Designing a minibinder against a ribonuclease P protein

The site on this target, the ribonuclease P protein component from an Anaerolineae bacterium, poses a mixed chemical problem. An alanine-rich helix and the loop before it offer small nonpolar side chains and exposed backbone, while arginines and lysine make the surroundings strongly basic. A binder has to fit the one while accommodating the charge of the other.

Target sequence: MQRARRIASAADFAIVRQQGRAYRDAGLVLLVRANGGDCTRFGFVTSKRLGGAVVRNRLRRLMREAARNSAAEMEPGFDVVAIATKAAVGLGYQEIRESFRSLSRKAGLMVDAS

Starting binder, 74 residues: DLRELLFEKFDEDSEHAEEILEAIRRGDVRVLKGEVYHAREALRDPSLTPALRRFFRRLIEKLEEAIEEIERRR

Modelled complex:
């Protein structure tokens, strides 16, 4: 069973930012890159233009929780960076979770049980 | 300045940039050494852009300076 894991280092994170394939909707962008390993790992970005630290920390927490909630249902072996857009600032957890999962499905990251 | 370096290359408020800065405040040398190890491993990839290569070299330099300072303070 796959648990949500963090991208291990700033270097690995930078590589995903530069080389990852992008999937986007109004609230989020996901950057996705195969990592050659046996786990999918996550990173989260909240730009300063979104607001102050409270706003940005809240969005990071919501995205992290969406990833934790989804990880057992996702394909292993990918590094995923989730980026909040300005449209995400007013969204609650359920909206963030739905965006995260929808983009993950578009990226082919959701496990097809059937 | 390590803070400036970290936020120049990451699109603002990168999770790892914040964790590196926190590790320095805590004196958590293990976290910093892990970052050095991964940056050195990344430098072995010949397909890195010159800009990322320069960034990783500077990152290693600043992280090693921070490690030395922390170990000197004990």
């Amino acid at each position: 069973m796959q648990r949500a894991r963090r991208i291990a280092s700033a270097a690995d994170f930078a590589i995903v930012r530069q080389q990852g394939r992008a999937y986007r909707d109004a609230g989020l962008v996901l950057l996705v890159r195969a990592n050659g390993g046996d786990c999918t790992r996550f990173g989260f970005v909240t730009s300063k233009r979104l607001g102050g630290a409270v706003v940005r920390n809240r969005l990071r927490r919501l995205m992290r929780e969406a990833a934790r909630n989804s990880a057992a249902e996702m394909e292993p072996g990918f590094d995923v960076v989730a980026i909040a857009t300005k449209a995400a600032v007013g969204l609650g957890y359920q909206e963030i979770r739905e965006s995260f999962r929808s983009l993950s499905r578009k990226a082919g990251l959701m496990v097809d049980a059937s | 300045d390590l803070r400036e370096l970290l936020f120049e290359k990451f699109d603002e408020d990168s999770e790892h940039a914040e964790e590196i800065l926190e590790a320095i405040r805590r004196g958590d040398v293990r976290v910093l050494k892990g970052e050095v190890y991964h940056a050195r491993e990344a430098l072995r990839d010949p397909s890195l852009t010159p800009a990322l290569r320069r960034f990783f070299r500077r990152l290693i330099e600043k992280l090693e300076e921070a490690i030395e300072e922390i170990e000197r303070r004990r």

All structures and outcomes here are computed by a structural model, so they are plausible predictions that no experiment has checked. Each variant is made from, and compared with, the parent, the best design so far.

1. D11Q, D13E, E19R and L52F together score far below the parent. No reliable pose emerges. In the parent, binder D13 forms a salt bridge with target R56, and binder E19 another with target R6. Putting an arginine opposite R6 is a likely liability, though four simultaneous edits prevent assigning blame.

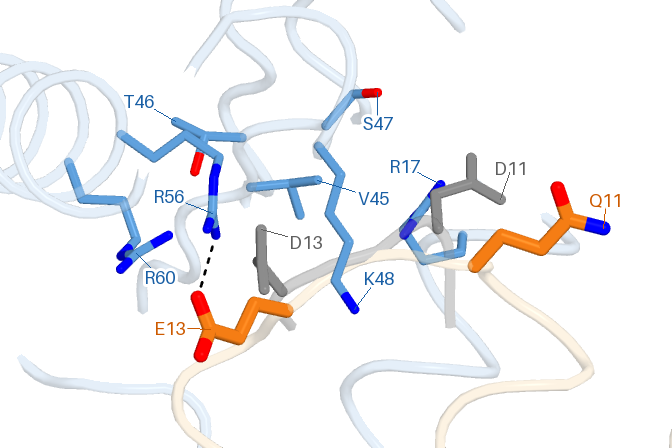
D13E and D11Q near target R17, K48, R56 and R60, with old side chains gray, new ones orange and target residues blue. Only one of the repeated predictions is pictured each time, with dashes for its possible hydrogen bonds; the description keeps to bonds found in a majority of the models.

2. S47T scores level with the parent, which stays. The serine, in a binder loop, has no consistent target contact, and the threonine only grazes target Q19. The extra methyl group seems to have little to do.

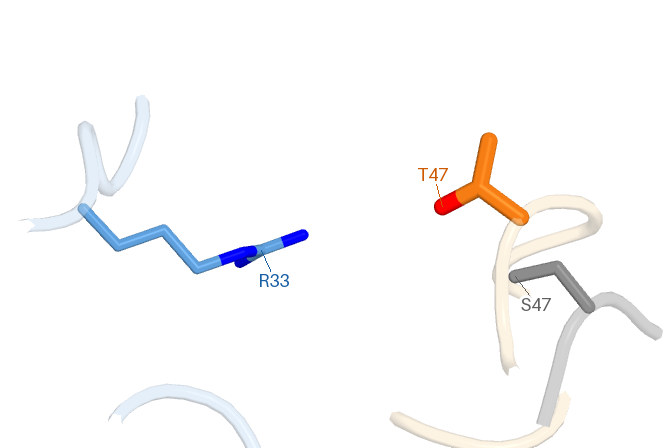
S47T, shown with target R33.

3. The combination of F10I, E15Q, L52I and F56K underperforms badly in silico. The model cannot place it with confidence. Binder E15 gives up the charge that paired with target R6 and R64, and lysine replaces the helix 4 phenylalanine that lay against target A11 and A14. Either could be costly, but neither is tested alone.

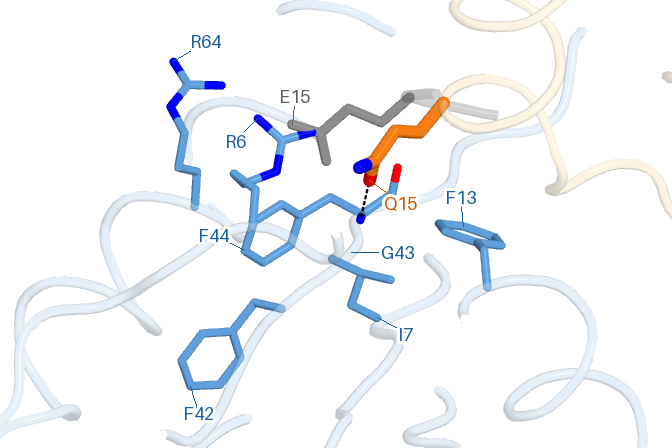
E15Q with target R6, I7, F13 and R64.

4. E35H alone is far inferior by the score. The parent's glutamate, on helix 3, rests against target S9 and hydrogen-bonds to the backbone of A10; with histidine, the pose becomes uncertain. A carboxylate is well suited to accepting a bond from a backbone amide, and a mostly neutral ring probably cannot stand in for it.

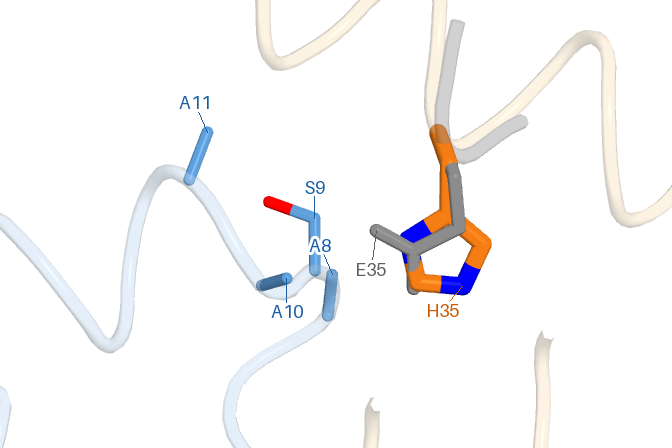
E35H beside target A8, S9, A10 and A11.

5. E19L scores below the parent. Leucine cannot make the salt bridge from binder helix 2 to target R6, and no dependable pose remains. As this edit stands alone, it suggests that the charge pair helps hold the binder in place.

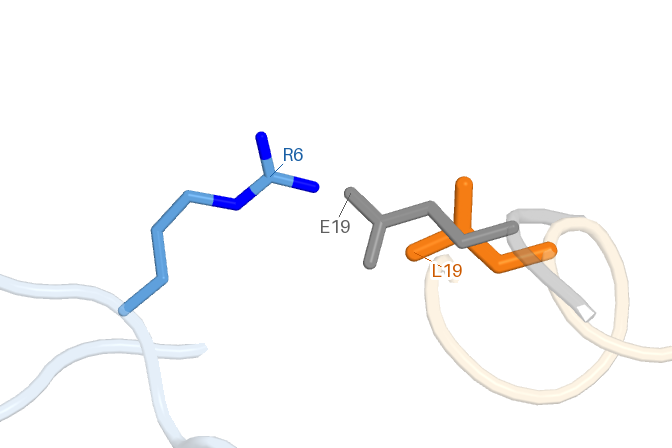
E19L opposite target R6.

6. With F10R, E12V and H16M, the variant underperforms in silico. Its placement is unresolved. In the parent, binder H16 hydrogen-bonds to the backbone of target I7 and nestles against S9, A10 and F13. Methionine cannot reproduce that bond, while the other edits put a charge against the nonpolar patch and remove an acid beside target K48. Any of these might contribute.

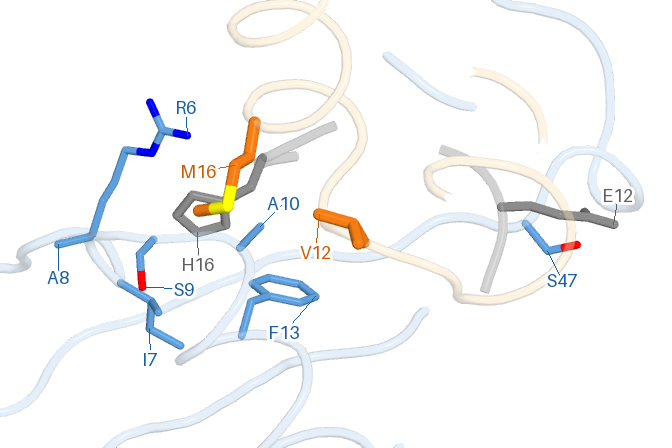
H16M and E12V with target R6, I7, S9, A10 and F13.

7. F10L is superior by the score and becomes the parent. The phenylalanine in this binder loop touched target A10, F13 and A14; leucine retains the two alanines. Elsewhere, binder D45 gains a salt bridge with target R33. Perhaps the smaller side chain lets the binder settle differently on this shallow surface, since the local contacts alone do not explain the gain.

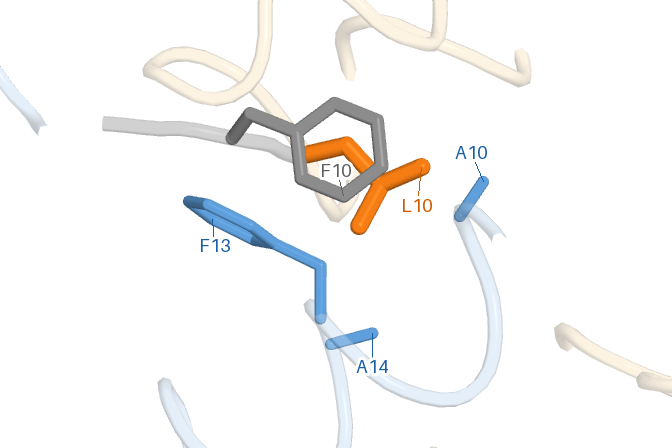
F10L against target A10, F13 and A14.

8. G34H outperforms the parent in silico and is carried forward. Glycine made no lasting contact from helix 3, whereas histidine reaches the backbone of target A8 with a hydrogen bond. That bond is the likely benefit, and replacing glycine may also steady the helix.

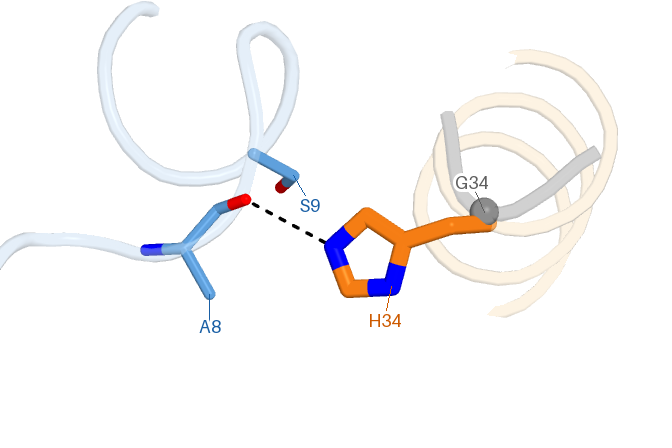
G34H beside target A8 and S9.

9. L10F, E19N, L48Q and L52K score far below the parent. The model finds no convincing pose. The first two edits undo the leucine gain and remove the acid facing target R6. The others put polar groups where binder L48 and L52 covered target I15, plausibly spoiling a hydrophobic contact as well.

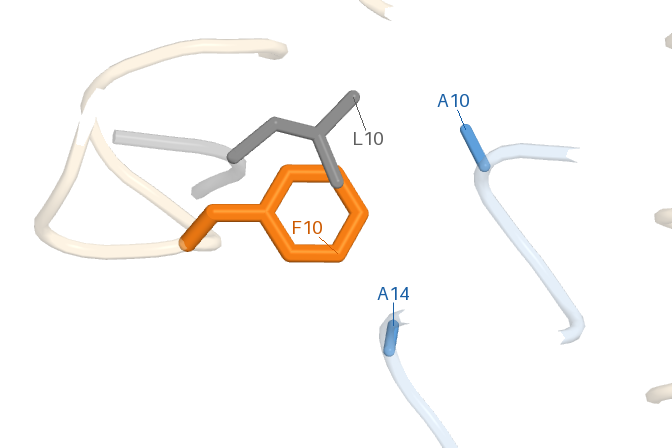
L10F near target A10 and A14, with the variant laid onto the parent's pose.

10. The variant with E12Y, E35D and A42Y is far inferior by the score. Binder Y12 trades a salt bridge with target R17 for packing along V45, T46 and S47. Binder D35 keeps the glutamate's contacts, and Y42 now lies against target A11, D12 and I15, hydrogen-bonding to D12. Binder D13 gains salt bridges with target R56 and R60, while binder H16 loses a hydrogen bond to target R6 and binder L10 leaves target A10. The bulky tyrosines may shift the binder, but these mixed changes do not account for so large a drop.

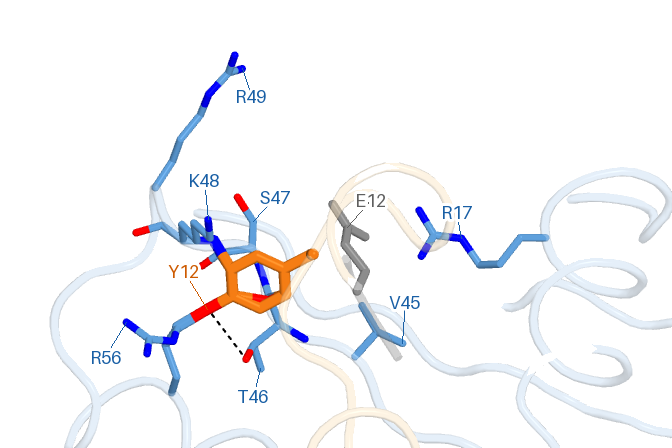
E12Y among target R17, V45, T46, S47 and K48.

11. S14D, H34R, E35K and T49K underperform by a wide margin in silico. No trustworthy pose results. The edits replace both helix 3 residues that bonded to the target backbone at A8 and A10, and add positive charge facing a basic protein. Given variant 4, the loss of binder E35 is a reasonable suspect.

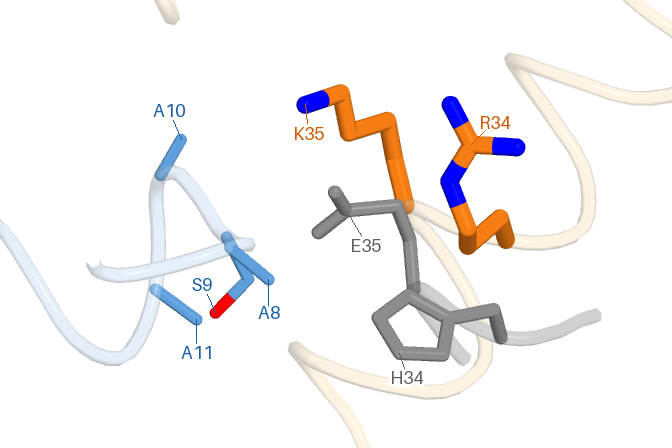
E35K and H34R by target A8, S9, A10 and A11.

12. Combining E19L, E35R, T49S and F56W scores far below the parent. The pose is again undetermined. Binder E19 and E35, each costly to replace alone, disappear together, so we learn little about serine in the loop or tryptophan against target A11, A14 and I15.

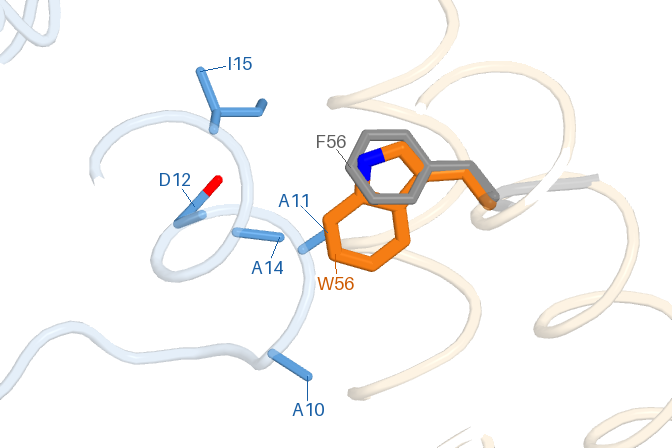
F56W near target A11, A14 and I15, with the variant laid onto the parent's pose.

13. L10Y is inferior by the score. Tyrosine keeps the leucine's contact with target A10, adds a hydrogen bond to its backbone and reaches A14, but binder L52 loses touch with target Q19. Taken with variant 7, this suggests that an aromatic ring fits less well here than leucine, even when it offers an extra bond.

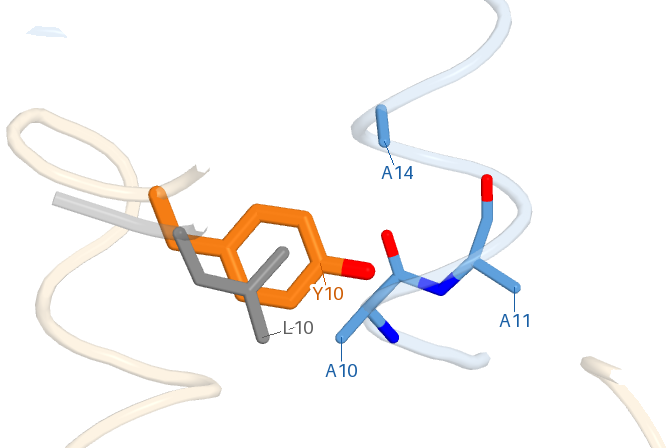
L10Y against target A10, A11 and A14.

14. L10E, D13K and T49S together underperform in silico. Binder E10 exchanges packing on target A10 for a salt bridge with R17, and binder K13 sits close to the like charge of target R60. Binder S49 preserves the backbone hydrogen bond to target Q19, while binder H16 loses its bond to target R6. Repulsion and lost nonpolar contact may outweigh the new charge pair.

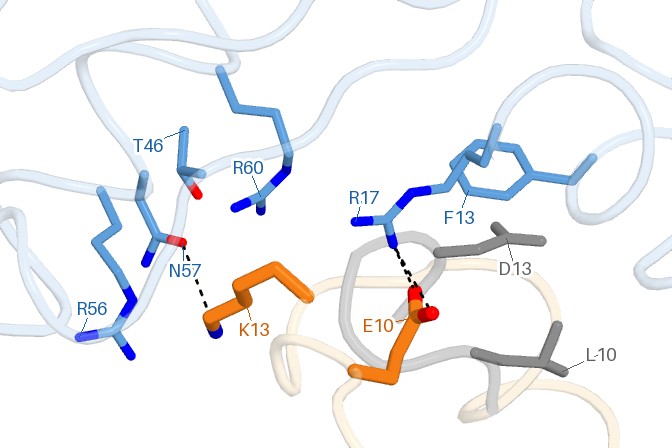
D13K and L10E with target F13, R17, R56 and R60, the parent laid onto the variant's pose.

15. K9V, S14N and T49R score above the parent, and all three are kept. Where the helix 1 lysine had no stable contact, valine meets target A14 and Q18 and bonds to Q18 through its backbone. Binder R49 retains the backbone bond to target Q19, lies along that residue and adds a hydrogen bond to the backbone of Q18. Binder N14 merely brushes target F13. Nearby, binder L10 shifts from target A10 to F13, and binder D11 pairs with target R17. Closer engagement around Q18 is a plausible explanation, though no edit can be credited separately.

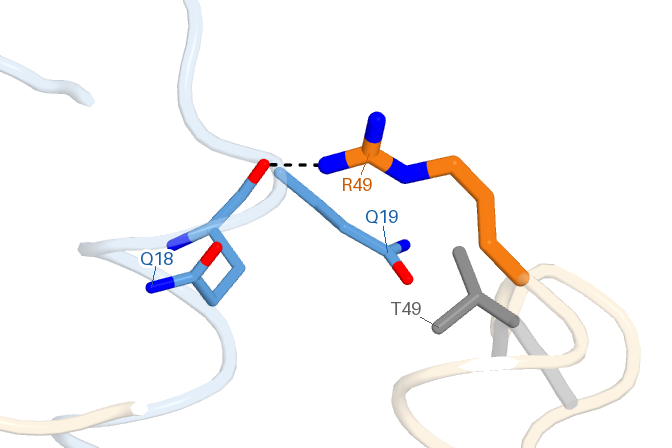
T49R beside target Q18 and Q19.

16. The set E41R, S47T, F55W and F56L outperforms the parent in silico and is adopted. On helix 4, W55 rests on target A14, which phenylalanine only skimmed, while L56 keeps target A11 but gives up A14 and I15. Binder position 41 still has no steady contact, and T47 keeps the backbone bond that serine now makes to target Q19. Moving bulk between neighbors may suit the alanine surface, but the contacts leave the cause unclear.

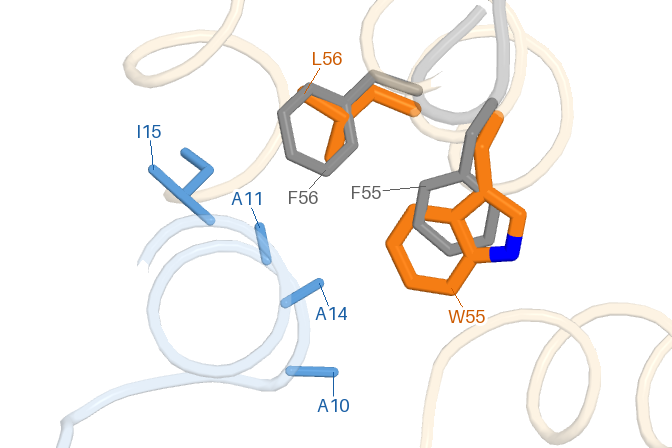
F56L and F55W against target A10, A11, A14 and I15.

Variant 16 is the best design overall and scores far above the start, with a confidently predicted interface. It carries K9V, F10L, S14N, G34H, E41R, S47T, T49R, F55W and F56L.

Final binder: DLRELLFEVLDEDNEHAEEILEAIRRGDVRVLKHEVYHARRALRDPTLRPALRRWLRRLIEKLEEAIEEIERRR

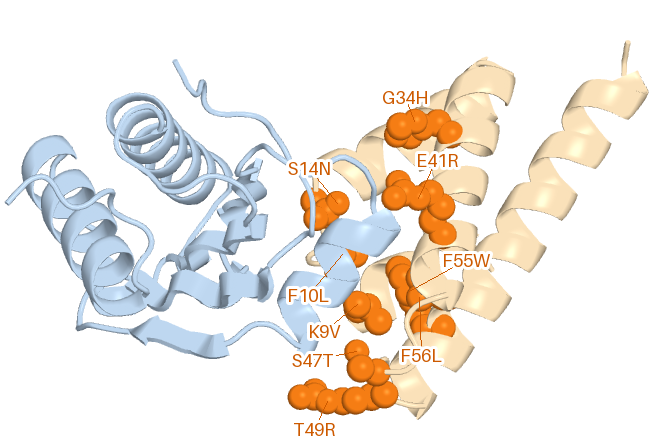
The final complex, target pale blue and binder pale orange, with side chains that differ from the start as orange spheres.

For this target, the predictions favor a nonpolar center bordered by backbone hydrogen bonds and acids. Binder V9, L10, L48, L52, W55 and L56 cover the target helix from A10 to Q19. Position 10 does best with leucine; evidence for the others comes from contacts and grouped edits.

Binder H16, H34 and E35 engage the target backbone at I7, A8 and A10, and T47 and R49 engage Q18 and Q19. Single edits support histidine at 34 and glutamate at 35. Around the edge, acids meet the target's basic residues: binder E15 and E19 pair with R6, D11 with R17, E12 with K48, D13 with R56 and R60, and D45 with R33. Of these, E19 has the most direct support.

The predictions argue against removing the acids at binder positions 19 and 35 or placing an aromatic ring at 10. More tentatively, they discourage positive charge facing the target's arginines and polar side chains over its nonpolar patch.